The starting design was an 80-residue minibinder set against a DUF4373 domain-containing protein from Bacteroides sp.

Target sequence: MKAFRHETCERTKSNVLKLRMKYGAAGYGVYMMLLERLAMEPKLCHDMDYDALAYEFQESADMIRHIVEDFDLFIIDVETETFSHEQLTSQMATKARRAREEKLLDEFIERRMESPRWAENMAYVHKTSPERVKALLQCTFRDKILSTYTFLPSSSALGHILSDLIKSTFPPKGD

Starting binder sequence: GPIKVAEEDKEEALRNVEEGAPYLDPNLAKGFRRQIREVKSYKQLYRIMQVLYRRVAPYYDPKRLKALLRILERKAEAEG

Computed backbone of the complex, before any changes:
């Protein structure tokens, strides 16, 4: 994880404002460092080891503990003694979902690219070349799916969308 | 099989959270309450209450919590 989205309104949210009223800019700096630290974790959670965080941040362990535990900014799991951040976790889950969906789309495309009969049959039916069918699949279709849909369509829906795209790109003219 | 946690044991655990609440930051106390209410086994409840003990013991002698922990340890062992 190299980055996370930081909204410009973050410092004015009510609980962040309370943090800033108590600890000022230094407290807000620690809050941001905590978000950065969580974003580095594969599970997006971190142990409630405030001495370790204090060493890493060069800040008071008591201040860090209060920021995690007092302002309702973090989700605390008392059984495992870990904390996480709801909005950060949601943001990263959306990124992870998109990555999985892009992989699934690429697998759908690759399966057809590996089948020379598929491209030849489509080219024959639509009076075009297998090369043009393959280019449509790898570029036009892929770009259309990624730009049009917030969530990846099912495999069945992808097949229908592809069929319609082929028809509109290579319309029948009669023989 | 797993022994379902009796409501009386959850209620006693919650009473111990409230005894310790003056010594807990509010979001931490909230976490204890939520996870005790949602607890699914005596092993889980025992672990939660051990964490409570560590957090409150520096501030007062939690005699009721120590007694509860002995009971919960036995019930957790009975779960296998």
């Amino acid at each position: 994880m190299k980055a996370f989205r930081h909204e410009t309104c973050e410092r004015t949210k009510s609980n962040v404002l309370k943090l800033r009223m108590k600890y000022g800019a230094a407290g807000y700096g620690v809050y941001m460092m905590l978000l950065e630290r969580l974003a580095m974790e594969p599970k997006l959670c971190h142990d409630m080891d405030y001495d370790a965080l204090a060493y890493e941040f060069q800040e008071s362990a008591d201040m860090i503990r209060h920021i995690v535990e007092d302002f309702d900014l973090f989700i605390i799991d008392v059984e495992t003694e870990t904390f996480s951040h709801e909005q950060l976790t949601s943001q990263m889950a959306t990124k992870a979902r998109r990555a999985r969906e892009e992989k699934l789309l690429d697998e759908f495309i690759e399966r057809r690219m590996e089948s020379p009969r598929w491209a030849e049959n489509m080219a024959y039916v639509h009076k075009t070349s297998p090369e043009r069918v393959k280019a449509l699949l790898q570029c036009t279709f892929r770009d259309k799916i990624l730009s049009t849909y917030t969530f990846l369509p099912s495999s069945s829906a992808l097949g229908h969308i592809l069929s319609d795209l082929i028809k509109s790109t290579f319309p029948p003219k009669g023989d | 099989g797993p022994i379902k946690v009796a409501e009386e044991d959850k209620e006693e655990a919650l009473r111990n959270v409230e005894e310790g609440a003056p010594y807990l930051d509010p979001n931490l106390a909230k976490g204890f309450r939520r996870q005790i209410r949602e607890v699914k086994s005596y092993k889980q409840l025992y672990r939660i209450m051990q964490v409570l003990y560590r957090r409150v013991a520096p501030y007062y002698d939690p005699k009721r919590l120590k007694a509860l922990l002995r009971i919960l340890e036995r019930k957790a062992e009975a779960e296998g």

All structures here were computer-generated, and the effects on binding were predicted from them, not measured.

The binder lay along a largely acidic stretch of the target. Its loop residue D25 and the start of helix 2 met target R65, H66, E69, D70 and D72. Further along, helix 2 covered the nonpolar target residues I76 and V78, while helix 3 reached target V78, E79 and E81. Each design was compared with the parent sequence, meaning the best one found up to that point.

Design 1 introduced D25L. The binder's aspartate had formed a salt bridge with target R65 and a hydrogen bond to H66, while resting against the like charges of E69 and D70. The design came out ahead in the prediction and became the parent sequence. Leucine gave up those polar bonds and lay against target H66, E69 and D70. Removing a negative charge from an acidic neighborhood, while still covering the surface, probably outweighed the lost salt bridge.

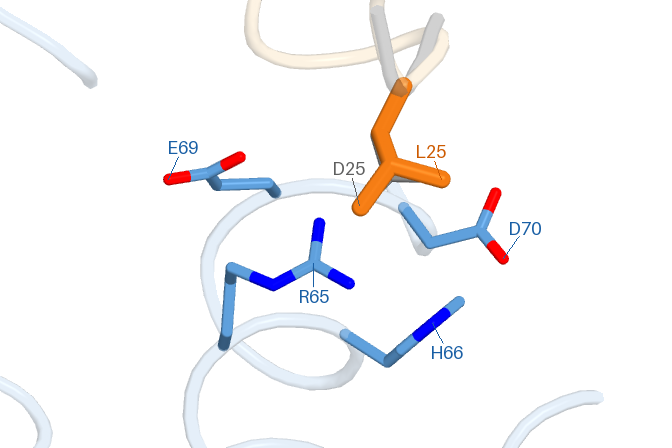
Binder change D25L, with the old side chain in gray, the new one in orange and target R65, H66, E69 and D70 in blue. The close-ups each come from a single predicted structure, whose polar contacts are dashed; some don't hold up in repeat predictions, and the text doesn't count them.

Design 2 combined L25D with F32V. Binder L25 had covered target H66, E69 and D70, and F32 in helix 2 had leaned on target V78. Predicted affinity was far lower, and both changes were dropped. No reliable placement of the binder emerged, so its contacts could not be read. Because this sequence differed from the start only by F32V, the smaller side chain may have added to the cost of restoring aspartate.

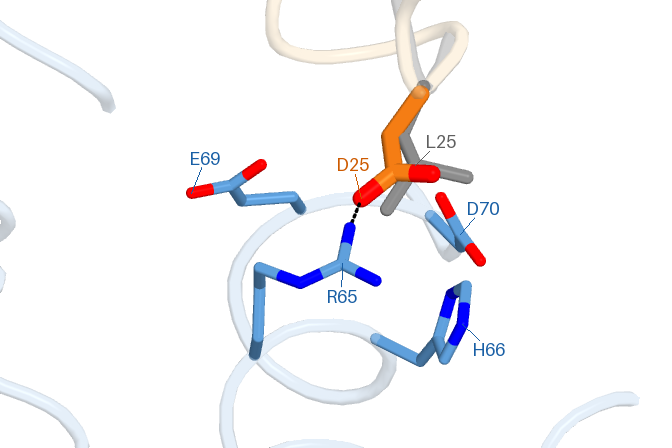
Binder change L25D beside target R65, H66, E69 and D70.

Design 3 carried L25G, removing the side chain that lay across target H66, E69 and D70. It was a poorer predicted binder, so leucine stayed. Glycine only grazed target E69 and D70, and nearby binder L28 lost its backbone hydrogen bond and packing with E69. The leucine seemed both to supply contact and to steady the start of helix 2.

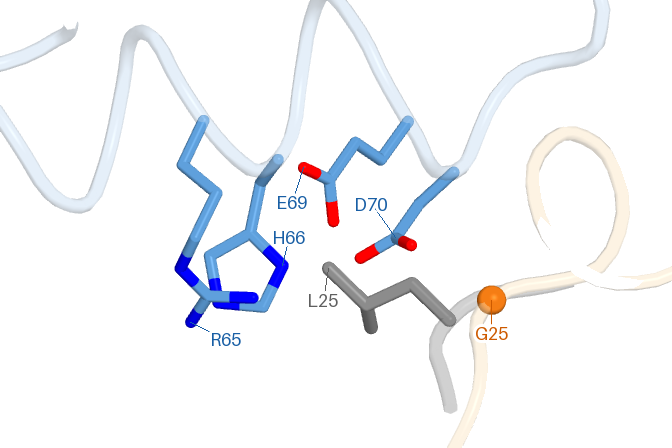
Binder change L25G with target R65, H66, E69 and D70.

In design 4, F32Y added a hydroxyl to the binder ring that rested on target V78. The change was predicted to be neutral and was not kept. Tyrosine met V78 as phenylalanine had, suggesting that the ring made the useful contact and the hydroxyl added little.

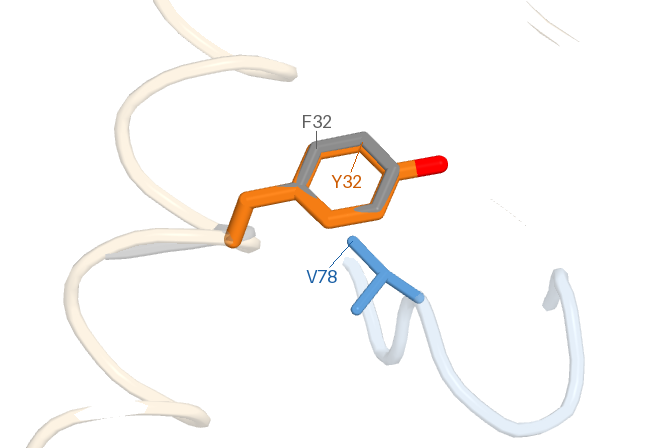
Binder change F32Y next to target V78.

Design 5 paired G31A in helix 2 with R47K in helix 3. The glycine had scarcely reached target I76 and V78, and the arginine had lain against target E79 in a salt bridge. The pair was predicted to be beneficial, and both changes entered the parent sequence. The new methyl group rested on target I76, lysine touched E79 without the salt bridge, and binder I48 regained a contact with E79 that had lapsed in design 1. Alanine may have filled a small gap and stiffened the helix, but neither change was tried alone, so the credit could not be divided.

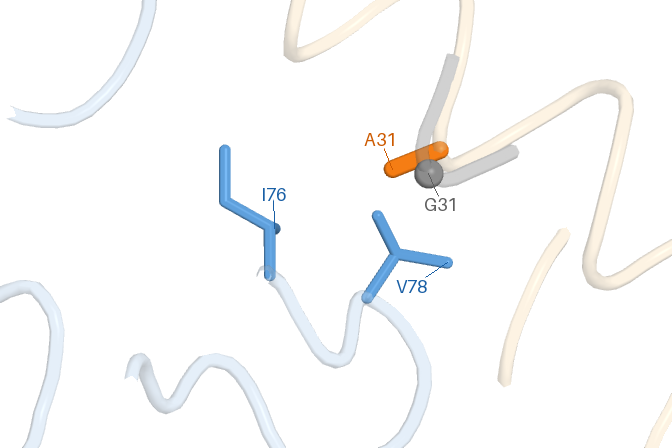
Binder change G31A with target I76 and V78.

Design 6 made the change P26S at the start of helix 2, where proline had sat against target D70. Predicted affinity was higher, and serine was carried forward. It hydrogen-bonded to both the side chain and the backbone of D70, with its own backbone taking part. Proline has no amide hydrogen to donate, so freeing that group beside a carboxylate was a likely source of the gain.

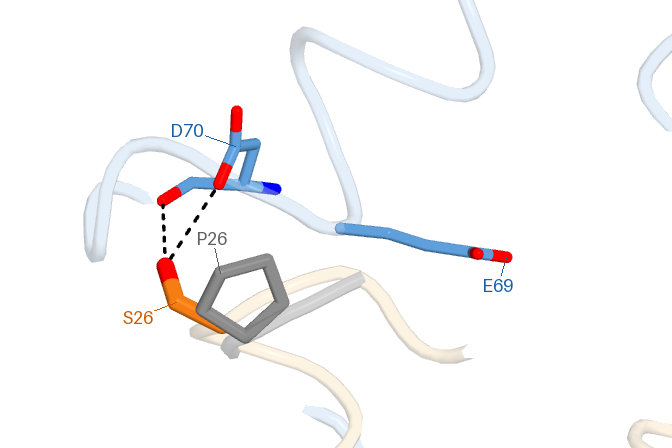
Binder change P26S near target E69 and D70.

Design 7 carried R54K in helix 3, where the arginine had formed a salt bridge with target E81. It came out level in the prediction, and the parent sequence stood. Lysine made the same bridge, so either positive side chain appeared to serve.

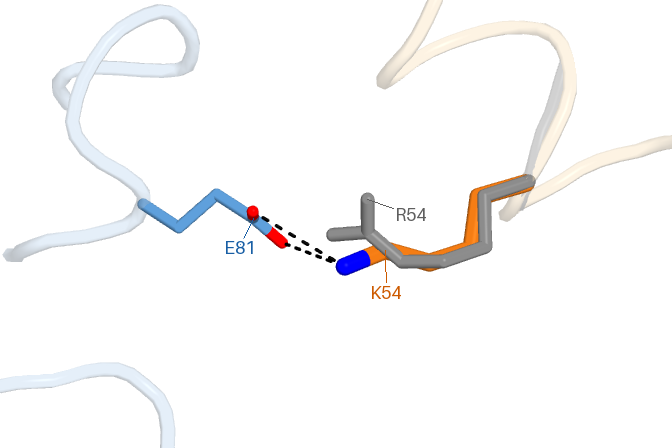
Binder change R54K opposite target E81.

In design 8, L25N put an amide in place of the leucine covering target H66, E69 and D70. This was predicted to be strongly deleterious and was discarded. Asparagine hydrogen-bonded to target R65, H66 and D70, but binder N27 lost its bond to the backbone of target V68, and binder L28 came off target I76. The new bonds may not have repaid the cost of stripping water from polar groups and disturbing the neighboring contacts.

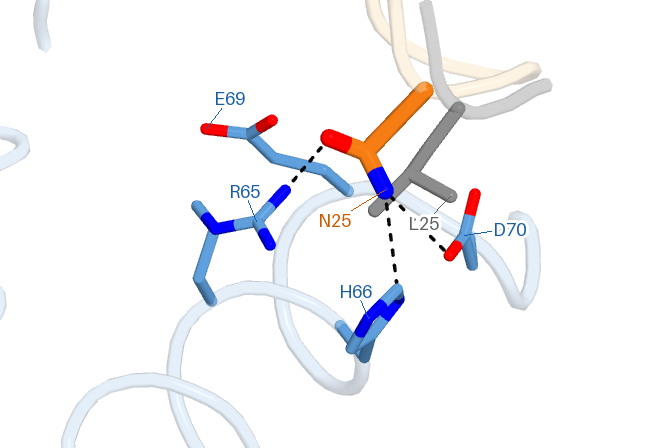
Binder change L25N among target R65, H66, E69 and D70.

Design 9 used F32W to enlarge the binder ring lying on target V78. It fell far behind in the prediction, and phenylalanine remained. Tryptophan still reached V78, but binder S26 lost its bond to the backbone of target D70, and binder N27 and Q44 lost packing against target I76 and E79, respectively. Such scattered losses suggested that the larger ring had shifted the way the binder sat.

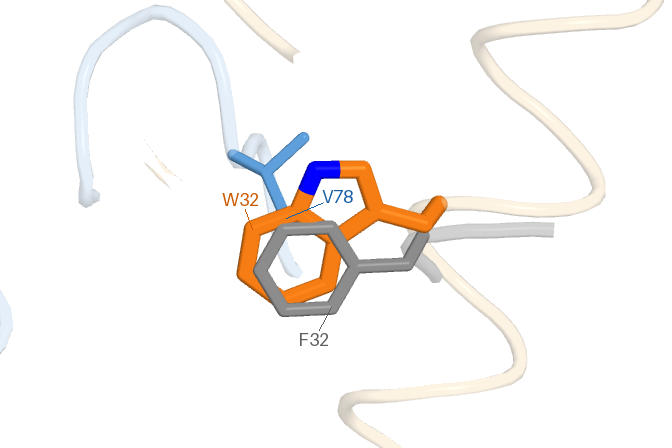
Binder change F32W beside target V78.

Design 10 introduced K30Y in helix 2, replacing a lysine that formed a salt bridge with target D72. Predicted affinity was essentially unchanged, and the change was not adopted. Tyrosine found no lasting contact with the target. The bridge was probably worth little, as is common when water competes for both charges.

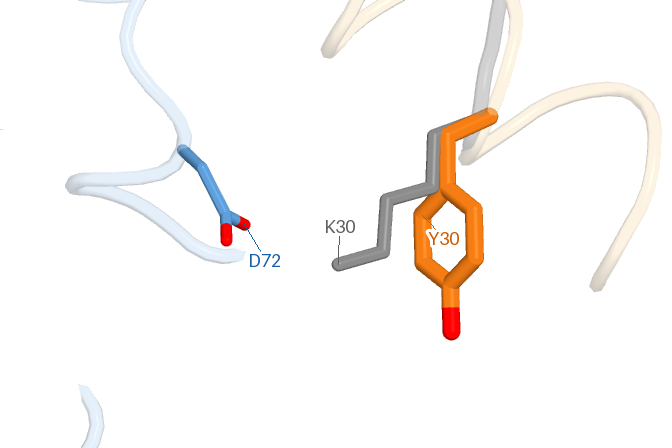
Binder change K30Y near target D72.

Design 11 carried L68F in the binder's helix 4, where leucine had no persistent contact with the target. The change was predicted to be tolerated, without gain, and was left out. Phenylalanine did not engage the target either, consistent with a position away from the interface.

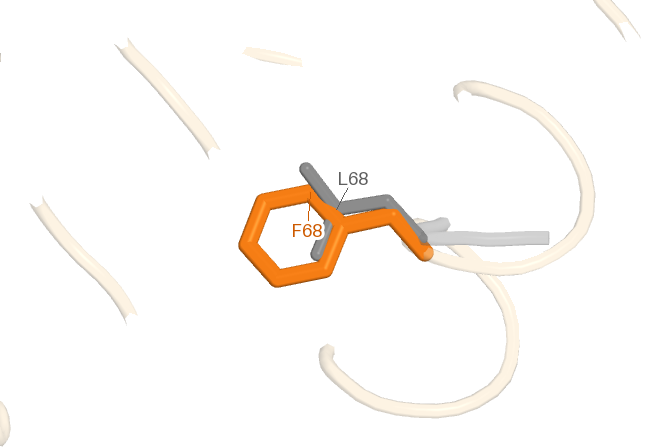
Binder change L68F, with no target residue close enough to be drawn.

In design 12, Q35N shortened a helix 2 side chain that had packed against target D77 and V78, hydrogen-bonding to D77 and to the V78 backbone. The prediction placed it about even with the parent sequence, which was retained. Asparagine kept the V78 interactions but lost D77, and binder N27 slipped off target I76. The D77 contacts therefore looked dispensable.

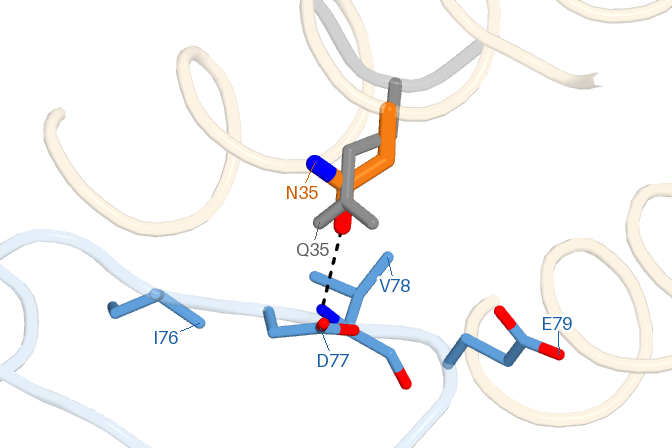
Binder change Q35N alongside target I76, D77, V78 and E79.

Design 13 made the change Q44M in helix 3, where glutamine had touched target E79 and hydrogen-bonded to it. It was predicted to be neutral and was not carried forward. Methionine stayed against E79 without the hydrogen bond, which implied that the bond contributed little.

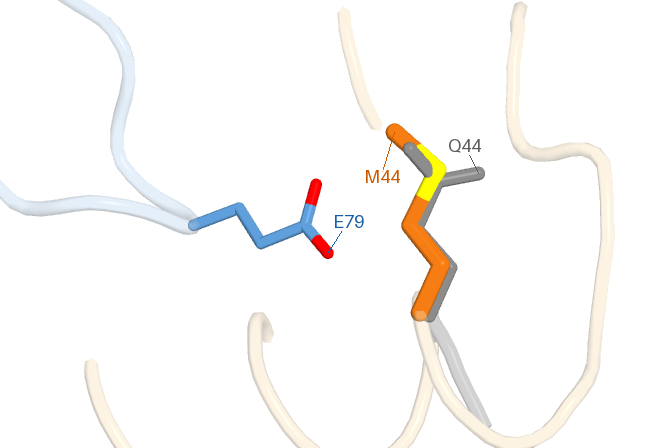
Binder change Q44M next to target E79.

Design 14 combined L25K with R54K. The leucine had spanned target H66, E69 and D70, and the arginine had paired with target E81. The result was a much poorer predicted binder and was set aside. Binder K54 kept the salt bridge, but K25 touched only target D70, and binder S26 lost its hydrogen bonds to that residue. Since R54K alone had been neutral, suspicion fell on L25K.

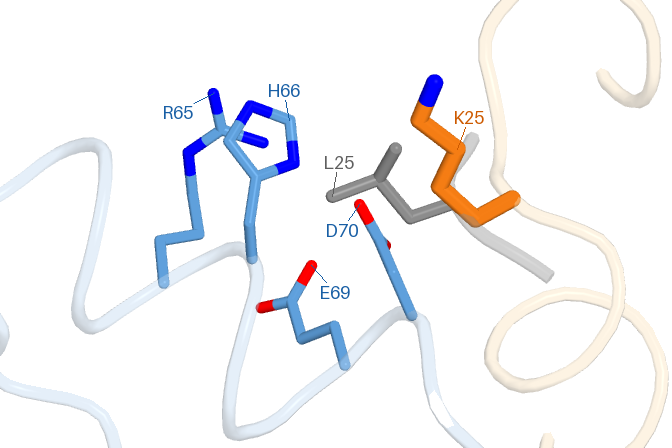
Binder change L25K with target R65, H66, E69 and D70.

Design 15 carried L25K alone, again replacing the leucine over target H66, E69 and D70. Predicted affinity was far lower, so this change was enough to account for the previous result, and leucine was kept. Lysine again reached only target D70, and the binder S26 hydrogen bonds disappeared. New contacts from binder N27 to the backbone of target E69 and from binder V51 to target V78 did not compensate. Despite the nearby acids, lysine formed no salt bridge, perhaps because target R65 made the spot unwelcoming to positive charge as well.

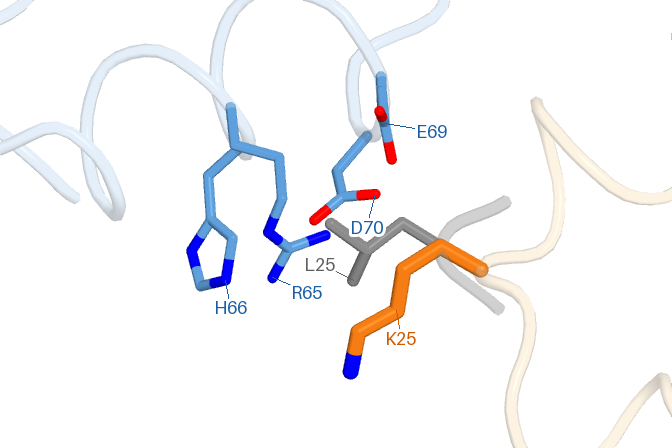
Binder change L25K beside target R65, H66, E69 and D70.

Design 16 introduced N27M in helix 2. The asparagine had hydrogen-bonded to the backbone of target V68 and F74, shared a main-chain bond with E69, and nestled among E69, D70, D72 and I76. The change was predicted to be severely damaging and was rejected. Methionine kept the main-chain bond and much of the packing, but lost target V68, F74 and I76. Binder L28 also lost its bond to target E69 and its contact with I76, and binder S26 its bond to the target D70 backbone. A compact amide probably fitted against this stretch of target backbone in a way that a longer, nonpolar side chain could not without displacing its neighbors.

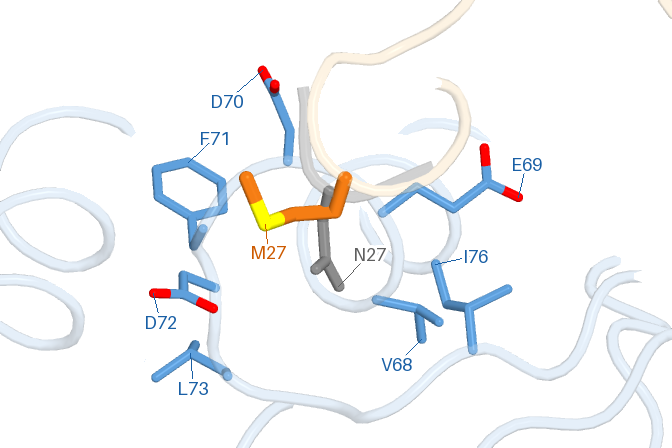
Binder change N27M amid target V68, E69, D70, F71, D72, L73 and I76.

In design 17, S26K replaced the serine that hydrogen-bonded to the side chain and backbone of target D70. It came out neither ahead nor behind in the prediction, and serine stayed. Lysine kept the bond from its own backbone to D70 and added a salt bridge with target D72. Binder N27 left target I76 and switched its backbone partners from target V68 and F74 to D70 and F71. This supported the idea that position 26 mainly needed a free backbone amide, and suggested that N27 could trade partners at little cost.

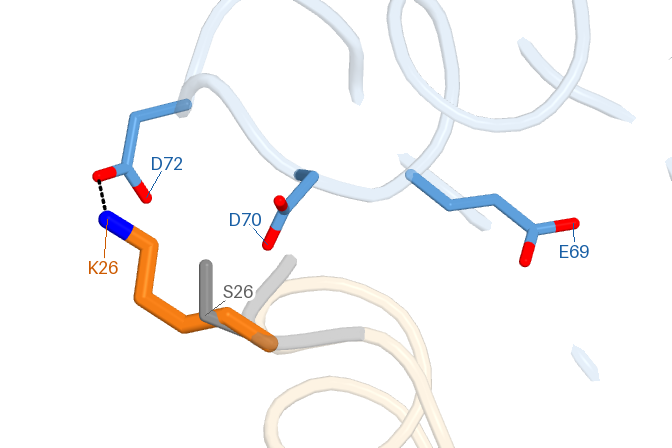
Binder change S26K near target E69, D70 and D72.

The best sequence overall was design 6, which carried D25L, P26S, G31A and R47K. It was a far better predicted binder than the starting design, and its interface was modelled with confidence.

Final binder sequence: GPIKVAEEDKEEALRNVEEGAPYLLSNLAKAFRRQIREVKSYKQLYKIMQVLYRRVAPYYDPKRLKALLRILERKAEAEG

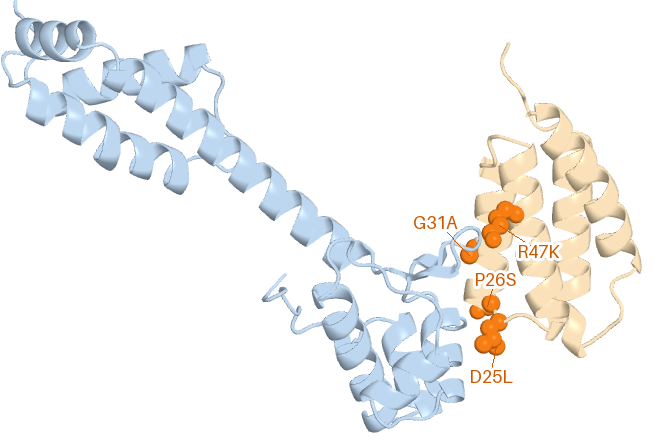
The whole final complex, with the target in pale blue, the binder in pale orange and the side chains that differ from the start as orange spheres.

Taken together, the predictions favored a close fit between binder positions 25 to 28 and the target segment from H66 to I76. Position 25 did best with leucine, a nonpolar side chain covering target H66, E69 and D70, even though those residues are polar. Position 26 favored a backbone able to donate a hydrogen bond to target D70, which serine and lysine both offered. Position 27 favored the small amide of asparagine, bonded to the target backbone, with binder L28 beside it against target E69 and I76.

Over target I76 and V78, the favored arrangement was alanine at binder position 31, whose benefit was seen only together with R47K, and phenylalanine or tyrosine at 32. The surrounding polar contacts were more forgiving: binder positions 30, 35 and 44 each gave up a salt bridge or hydrogen bond with little predicted effect, and 54 accepted either positive residue. The predictions argued against aspartate, lysine, asparagine or glycine at 25, proline at 26, methionine at 27, and tryptophan or possibly valine at 32. On this acidic surface, an added positive charge or extra hydrogen bonds were no substitute for side chains that let the start of helix 2 sit closely against the target.